The target is a bacterial WGR domain-containing protein, possibly a single domain of it.

Target sequence: MSHRASFGHLALVYVGKYLSLEVMQSAAGHYIGTRDSEGPVSRESNEYFRSAASAQRALERGGWTQLPNP

Starting antibody Fv, numbered sequentially along each chain: VH: EVQLVESGGGLVQPGGSLRLSCAASGFNFLFTNMNWVRQAPGKGLEWVGFIRNKANGETTEYSTSVKGRFTISRDNSKNTLYLQMNSLRAEDTAVYYCARQRFDFPIRFWGQGTLVTVSS VL: DIQMTQSPSSLSASVGDRVTITCRASSSSSFIHWYQQKPGKAPKLLIYDTSQLRSGVPSRFSGSGSGTDYTLTISSLQPEDFATYYCQQKKNNLSTFGQGTKLEIK

Computed backbone of the complex, before any changes:
């Protein structure tokens, strides 16, 4: 299964929404998460990244770790 | 559409007890953290406490002003949040809001509140 | 233990004015959220994580800050912006609101 098409595990399990992973921004830094029309739905990565570019590379290459719980 | 409807507010004497309910719909209640926030007439917002979702054990946290007197619980089969308030004091007079919180994100959805008046 | 102090407590301004409201946290590294509340209504989230505008909130609202000092700015005040504004943070499983800033029409 392609990791580029991966969906948010926590979004699905804990919110019941099937949403694509994307780079998100917060005051703590960039992270990998999901959103819908109302805003952020889940944070999926343990890591925060210094830039959108580094988060995007991590997303594309699998260079991040799954946050186990919301 | 997301809806949160509080009920159970009213007039109660100091030292009394009251139980508030919050009926939730339009989202997956089981996997959502739920908060109580209150506002005394003419005053600011005060966080009361919250209860975690099922995945995080439905554990609770309380502000120091209510800890030991108030108990937050949930009935996931009824999509309902509760606030049991005991040993009520005049300073507990407020509008009580229930509010949904996904993960550790900010509160985006609030009910319209229910008024609790603690007075002789 | 975390305290949030807003300044000013109240503010009078005219339509079209630029308004700045500040919030100071007693401890650094806070995530700060901003809410708007009109009389008789529940609060509405405007800005989350210091600077992220909630979908549907007008672009005249902005947030900034770091460490212990945070600001909410309204670049050109509109009649519907007269309300009370609250900052909020959550740290160590506890949530705290600032005391509020009432914004009134001059």
């Amino acid at each position: 299964m392609s990791h580029r098409a991966s969906f948010g595990h926590l979004a699905l399990v804990y919110v019941g929404k099937y949403l694509s992973l994307e780079v998100m921004q917060s005051a703590a830094g960039h992270y990998i998460g999901t959103r819908d029309s109302e805003g952020p739905v889940s944070r999926e990565s343990n890591e925060y990244f210094r830039s959108a570019a580094s988060a995007q590379r991590a997303l594309e290459r699998g260079g991040w770790t799954q946050l186990p719980n919301p | 559409e997301v809806q949160l409807v509080e009920s159970g507010g009213g007039l109660v004497q100091p030292g009394g007890s009251l139980r508030l309910s919050c009926a939730a719909s339009g989202f997956n209640f089981l996997f959502t953290n739920m908060n109580w926030v209150r506002q005394a007439p003419g005053k600011g917002l005060e966080w009361v406490g919250f209860i975690r979702n099922k995945a995080n054990g439905e554990t609770t946290e309380y502000s120091t002003s209510v800890k030991g007197r108030f108990t937050i619980s949930r009935d996931n089969s009824k999509n309902t949040l509760y606030l049991q308030m005991n040993s009520l004091r005049a300073e507990d007079t407020a509008v009580y809001y229930c509010a949904r919180q996904r993960f550790d994100f900010p509160i985006r959805f609030w009910g319209q509140g229910t008024l609790v008046t603690v007075s002789s | 233990d975390i305290q949030m102090t807003q300044s000013p407590s109240s503010l009078s301004a005219s339509v079209g004015d630029r308004v700045t409201i500040t919030c100071r946290a007693s401890s650094s590294s806070s995530f700060i959220h901003w809410y708007q509340q009109k009389p008789g209504k529940a609060p509405k989230l405007l800005i989350y994580d210091t600077s992220q505008l909630r979908s549907g909130v007008p672009s005249r609202f902005s947030g900034s800050g770091s460490g212990t000092d945070y600001t909410l700015t309204i670049s050109s005040l509109q009649p519907e912006d007269f309300a009370t504004y609250y900052c909020q943070q959550k740290k160590n499983n506890l949530s705290t609101f600032g005391q509020g800033t009432k914004l009134e029409i001059k």

No affinity measurements underlie what follows; all structures and outcomes are predictions.

What happens with heavy F31→D, N56→Q and F109→M? Heavy F31 in CDR-H1 rests against target Y14, N56 in CDR-H2 grazes target P70, and F109 in CDR-H3 lies against target E38.

Result: The variant ranks lower than the starting design, which remains the incumbent. It cannot be placed reliably on the target. Aspartate may be a poor substitute for a ring beside target Y14, though no edit is isolated.

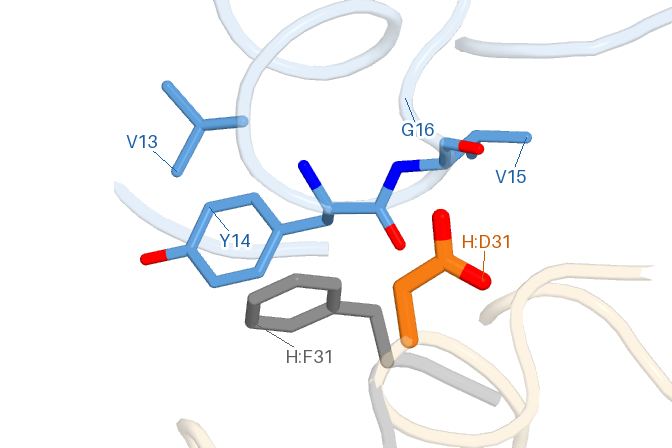
Heavy F31→D, overlaid on the earlier pose near target Y14 and V15, with the old side chain gray, the new one orange and the target blue. Throughout, dashed lines are the polar contacts of just the one model drawn; the text counts only contacts that most of the models share.

How do heavy N53→Y, A55→N and F105→W fare? In CDR-H2, N53 brushes target P70 and A55 touches target Y14. F105 in CDR-H3 covers the target strand from P40 to R43.

Result: A predicted loss, with no dependable binding geometry. Tryptophan may be too bulky for the strand site, or the larger CDR-H2 residues may crowd their neighbours.

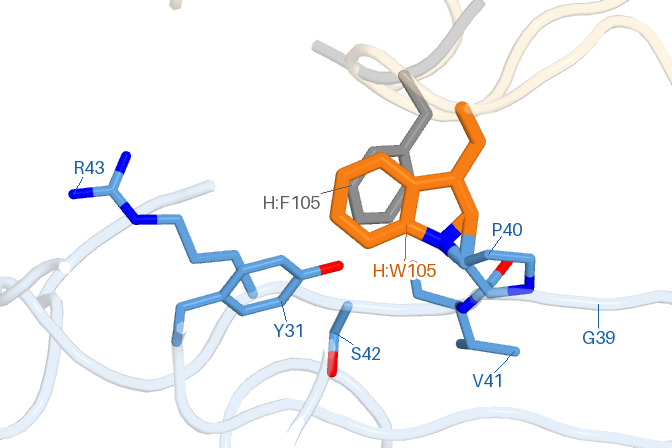
Heavy F105→W beside target Y31 and P40 through R43.

What about heavy N56→F, R102→I and F103→N? N56 skims target P70. In CDR-H3, R102 touches target V15 and forms a salt bridge with D36, near the like-charged K17, while F103 nestles among target L10, V15, V41, S42 and P70.

Result: The variant underperforms in silico, and its placement is uncertain. Losing a salt bridge and putting an amide in a largely nonpolar site are both plausible costs.

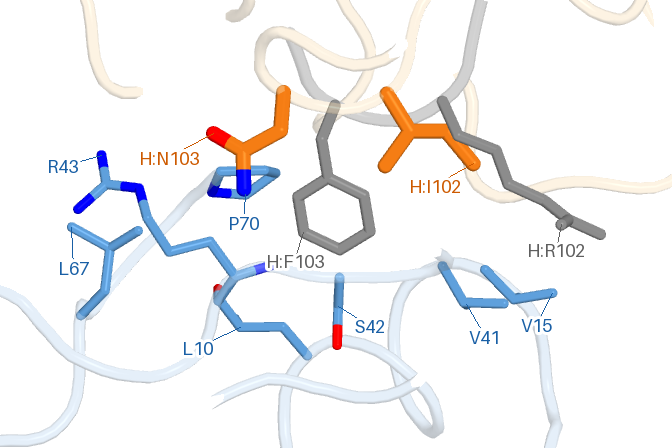
Heavy F103→N and R102→I near target L10, V15, V41 and P70.

Do heavy N53→R and F105→L, with light F31→W, help or hurt? Heavy N53 lightly touches target P70, heavy F105 spans target P40 to R43, and light F31 in CDR-L1 grazes target S26 and A27.

Result: The modelled interface deteriorates, leaving no trustworthy pose. Leucine is hydrophobic but lacks the flat face that may suit the strand.

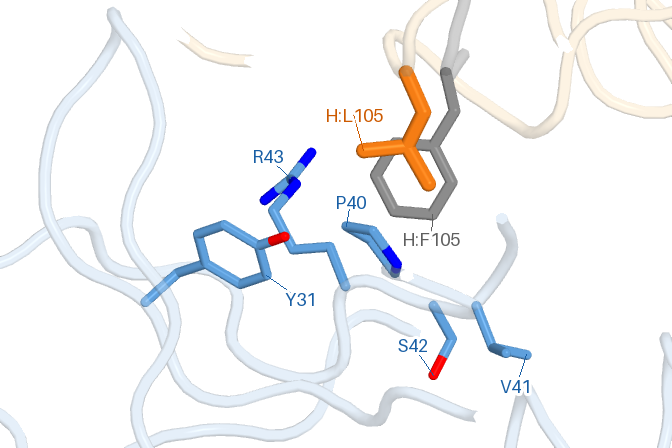
Heavy F105→L beside target P40 through R43.

What if heavy F105→L comes with heavy N56→Q and F109→V? The old residues meet the target's P40–R43 strand, P70 (faintly) and E38, respectively.

Result: This variant also ranks lower, without a settled pose. Suspicion of leucine at heavy 105 grows, although heavy N56→Q is likewise a repeat from an earlier loss.

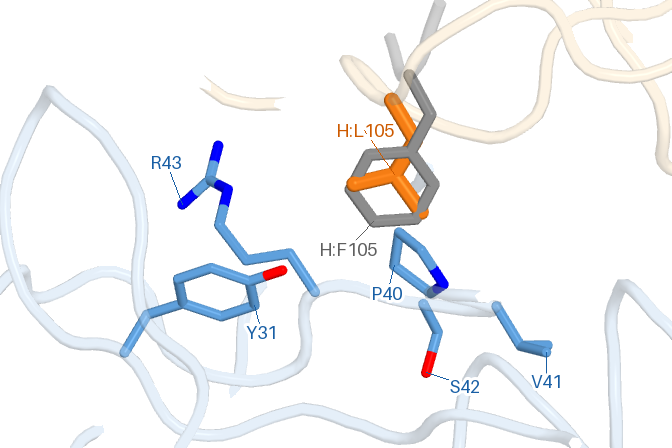
Heavy F105→L near target Y31, P40 and V41.

How does the antibody respond to heavy F31→L, N56→Y and F103→L? F31 leans on target Y14, N56 is just within reach of target P70, and F103 fills the patch around target V15 and V41.

Result: The combination is expected to reduce affinity, and no convincing complex emerges. Hydrophobicity alone may not replace the shape of the two rings, though the bulk added at heavy 56 could also matter.

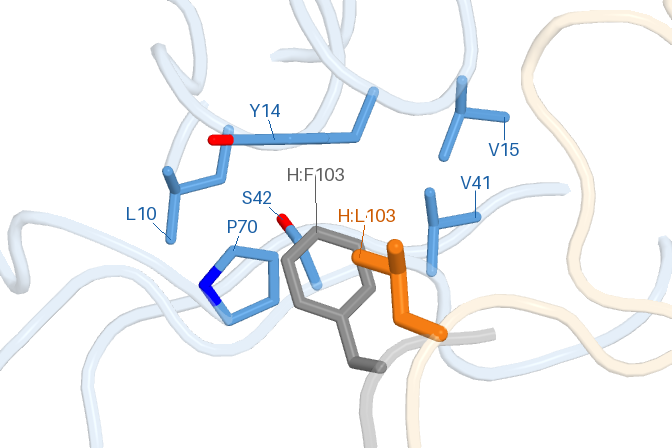
Heavy F103→L among target L10, Y14, V15, V41 and P70.

What does heavy F109→L do alone? The phenylalanine lies against target E38.

Result: A predicted gain, and the variant becomes the incumbent. Leucine makes no lasting target contact. Elsewhere, heavy A55 reaches target N69, heavy N56 hydrogen-bonds to the backbone of target P70, and heavy F103 meets target L67. Removing a ring poorly matched to glutamate may let the other loops settle.

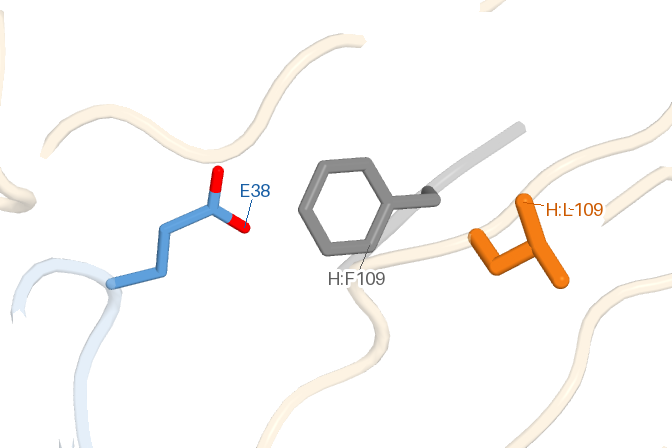
Heavy F109→L near target E38.

What follows from heavy P106→T and R108→T, with light S29→V? Heavy R108 in CDR-H3 hydrogen-bonds to the backbone of target E38 and P40. Neither heavy P106 nor light S29 holds a persistent target contact.

Result: The variant ranks far lower and has no reliable pose. The arginine's bonds may be missed, but proline restricts backbone shape, so replacing it could loosen CDR-H3.

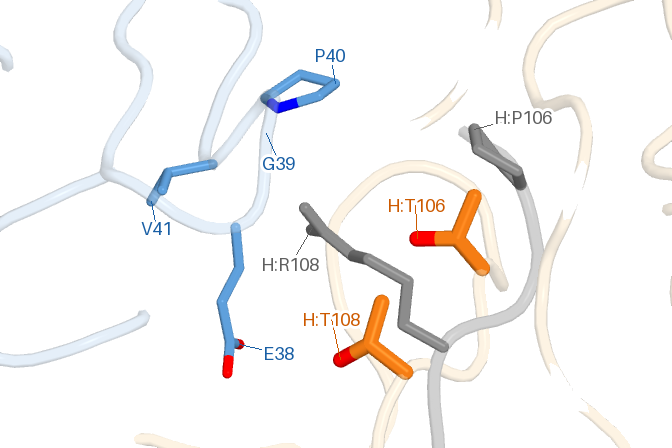
Heavy R108→T and P106→T near target E38 through V41.

Where do heavy F31→R and N56→D, with light S55→G, lead? Heavy F31 now touches target Y14, N69 and P70, and heavy N56 bonds to the P70 backbone. Light S55 in CDR-L2 lies against target S37 and hydrogen-bonds to its backbone.

Result: The variant underperforms in silico, with its position unresolved. Aspartate cannot donate a hydrogen bond as asparagine does, and arginine may fit target Y14 less well than a ring.

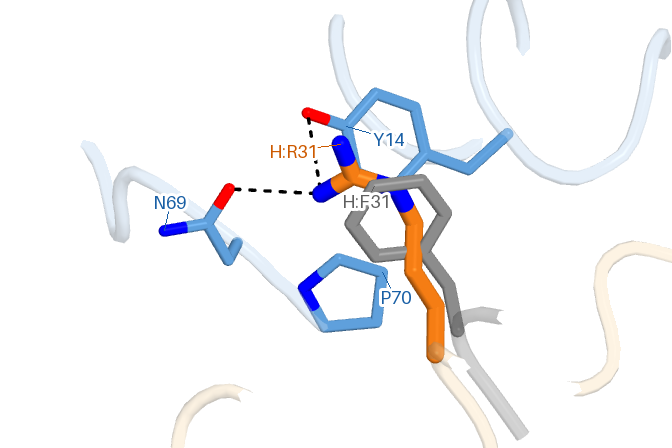
Heavy F31→R near target Y14, N69 and P70.

How about heavy A55→V and R108→T, with light I32→L? Heavy A55 touches target N69, heavy R108 bonds to the backbone of target E38 and P40, and light I32 has no regular target partner.

Result: The modelled interface improves, and all three edits carry forward. The pose shifts. Heavy V55 meets target Y14, heavy T108 touches and hydrogen-bonds to target E38, and light L32 stays out of contact. Heavy R100 and R102 gain salt bridges to target E38 and D36, respectively, while heavy F31 and N56 let go of target P70, and heavy R102 of V15. Better charge pairing may explain the gain. Heavy R108→T is therefore tolerable here, so its earlier companions may have caused that loss.

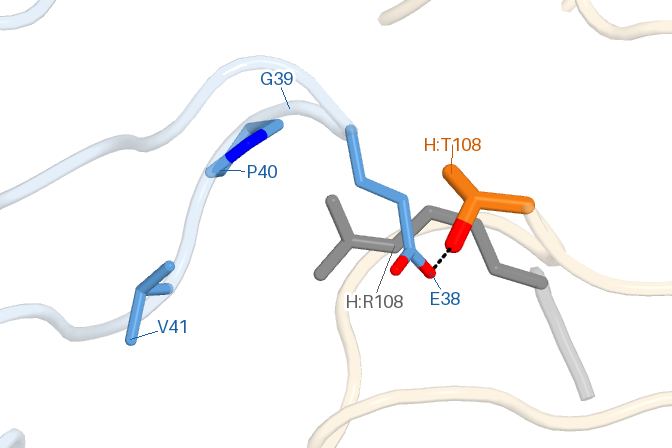
Heavy R108→T beside target E38 through V41.

What comes of heavy F31→Y and L109→R, with light S55→G? Heavy F31 rests on target Y14, heavy L109 grazes target E38, and light S55 only brushes target S37.

Result: The set is expected to enhance affinity and becomes the incumbent. Heavy Y31 keeps a ring against target Y14, heavy R109 forms a salt bridge with target E38, and light G55 bonds backbone to backbone with target S37. Heavy R102 loses a hydrogen bond to the target G39 backbone. The new charge pair is a plausible contributor, though the edits share the credit.

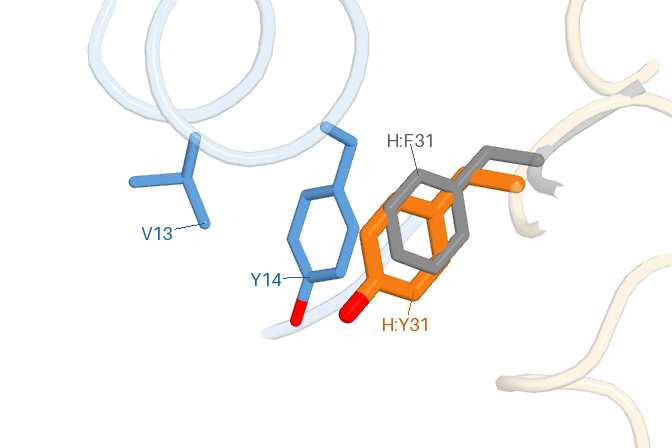
Heavy F31→Y beside target V13 and Y14.

How do heavy V55→P and N56→S, with light R54→Q, compare? Heavy V55 touches target Y14 and P70, and heavy N56 again bonds to the P70 backbone. Light R54 in CDR-L2 lies along target E38 and bonds to its backbone.

Result: A large predicted loss. Heavy P55 keeps only target Y14, heavy S56 disengages, and light Q54 retains just the backbone bond. Heavy Y31 gains target V15 and G16, but hydrogen bonds vanish from heavy N28 to target Y14, light Q52 to target Q25, and light G55 to target S37. Proline may distort CDR-H2, while glutamine removes positive charge near a glutamate.

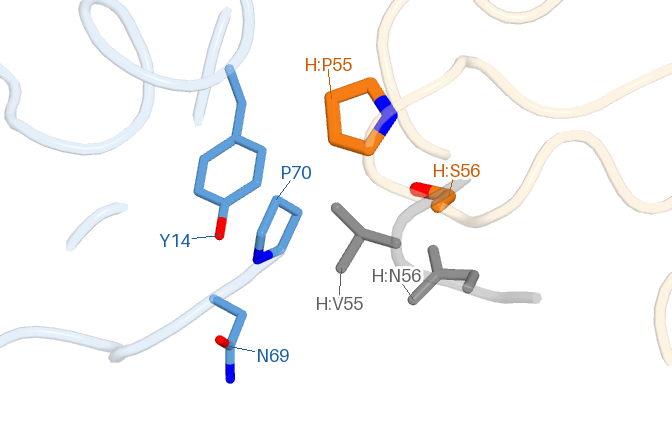
Heavy V55→P and N56→S near target Y14, N69 and P70.

What if heavy V55→P and light R54→Q accompany heavy D104→F instead? Heavy V55 meets target Y14 and P70, light R54 engages target E38, and heavy D104 in CDR-H3 makes no consistent contact.

Result: Again the variant ranks far lower. Neither heavy P55 nor F104 holds the target, light Q54 keeps its backbone bond, and light G55 loses target S37. Heavy R102, heavy F105 and light F31 gain target V41, Y31 and A27, respectively. The two repeated edits are the likeliest causes, but cannot be separated.

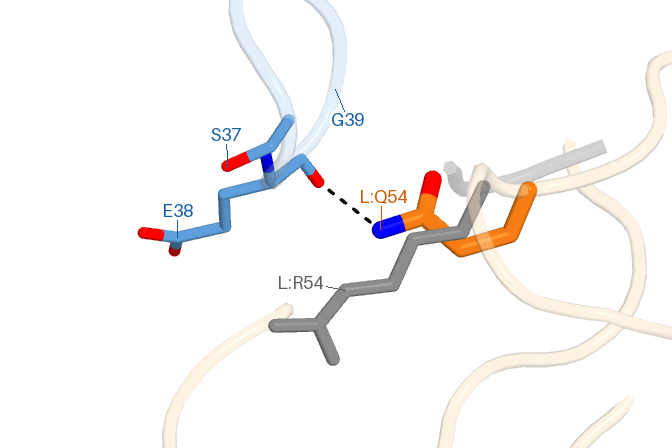
Light R54→Q beside target S37, E38 and G39.

What is the effect of heavy N56→T and F105→S, with light D49→I? Heavy N56 bonds to the target P70 backbone, heavy F105 covers target P40 to R43, and light D49 in CDR-L2 touches target S26.

Result: The modelled interface deteriorates sharply. Heavy T56 merely grazes target P70, and heavy S105 reaches only P40. Light I49 meets target Q25 and S26, but light Q52 loses its Q25 bond and heavy R102 leaves target E38. Heavy V55 and P106 pick up target N69 and P40, apparently too little to offset uncovering the strand.

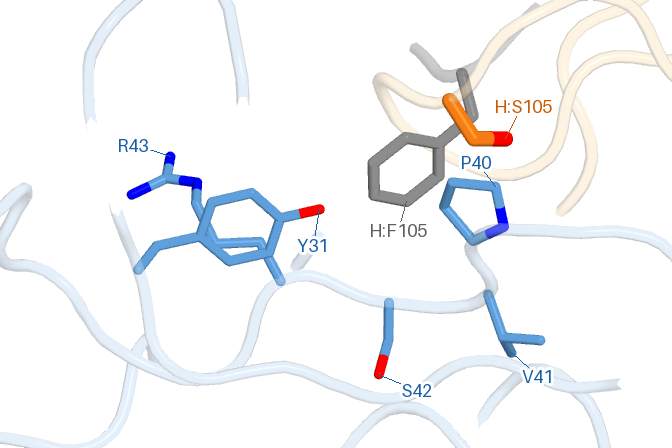
Heavy F105→S beside target P40 through R43.

How do heavy R102→K, F105→Y and R109→Y perform? R102 and R109 form salt bridges with target D36 and E38, respectively, and F105 lies across the P40–R43 strand.

Result: The variant underperforms badly in silico, with no credible pose. Tyrosine at heavy 109 forfeits a charge pair, and even the conservative swaps may disturb a close fit.

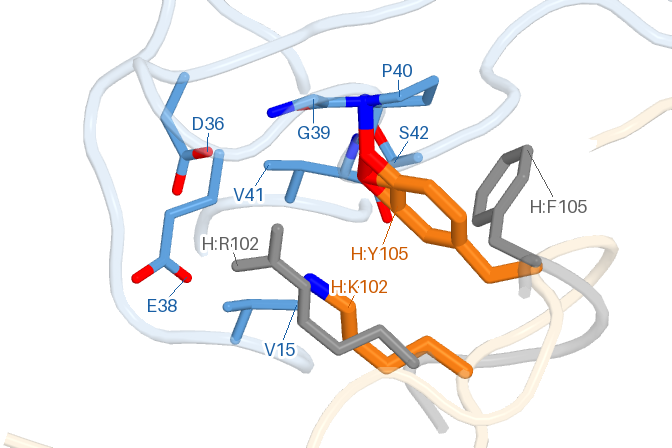
Heavy F105→Y and R102→K near target D36, E38 and P40 through S42.

The best design overall carries heavy F31→Y, A55→V, R108→T and F109→R, plus light I32→L and S55→G. It ranks far above the start, and its predicted interface is moderately confident.

Its sequence: VH: EVQLVESGGGLVQPGGSLRLSCAASGFNFLYTNMNWVRQAPGKGLEWVGFIRNKVNGETTEYSTSVKGRFTISRDNSKNTLYLQMNSLRAEDTAVYYCARQRFDFPITRWGQGTLVTVSS VL: DIQMTQSPSSLSASVGDRVTITCRASSSSSFLHWYQQKPGKAPKLLIYDTSQLRGGVPSRFSGSGSGTDYTLTISSLQPEDFATYYCQQKKNNLSTFGQGTKLEIK

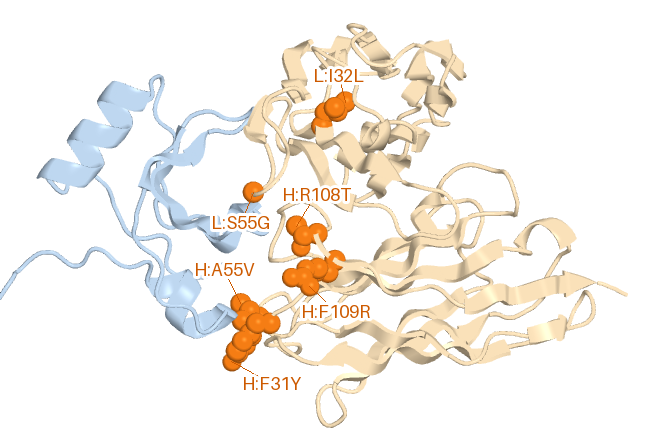
The whole final complex, with the target pale blue, the antibody pale orange and the changed side chains as orange spheres.

The predictions favor phenylalanine at heavy 103, in the target patch around V15 and V41, and at heavy 105, across target P40 to R43. The target's acidic D36 and E38 suit arginines at heavy 100, 102 and 109 and light 54, with a hydrogen-bonding threonine at heavy 108. Target Y14 suits an aromatic ring at heavy 31 and a small hydrophobic residue at heavy 55. Asparagine at heavy 56 and glycine at light 55 hydrogen-bond to the target backbone.

The models disfavor replacing either central phenylalanine or heavy N56, putting proline at heavy 55, and placing a ring at heavy 109. Only heavy F109→L is tested alone, so the other preferences are inferences from combined edits.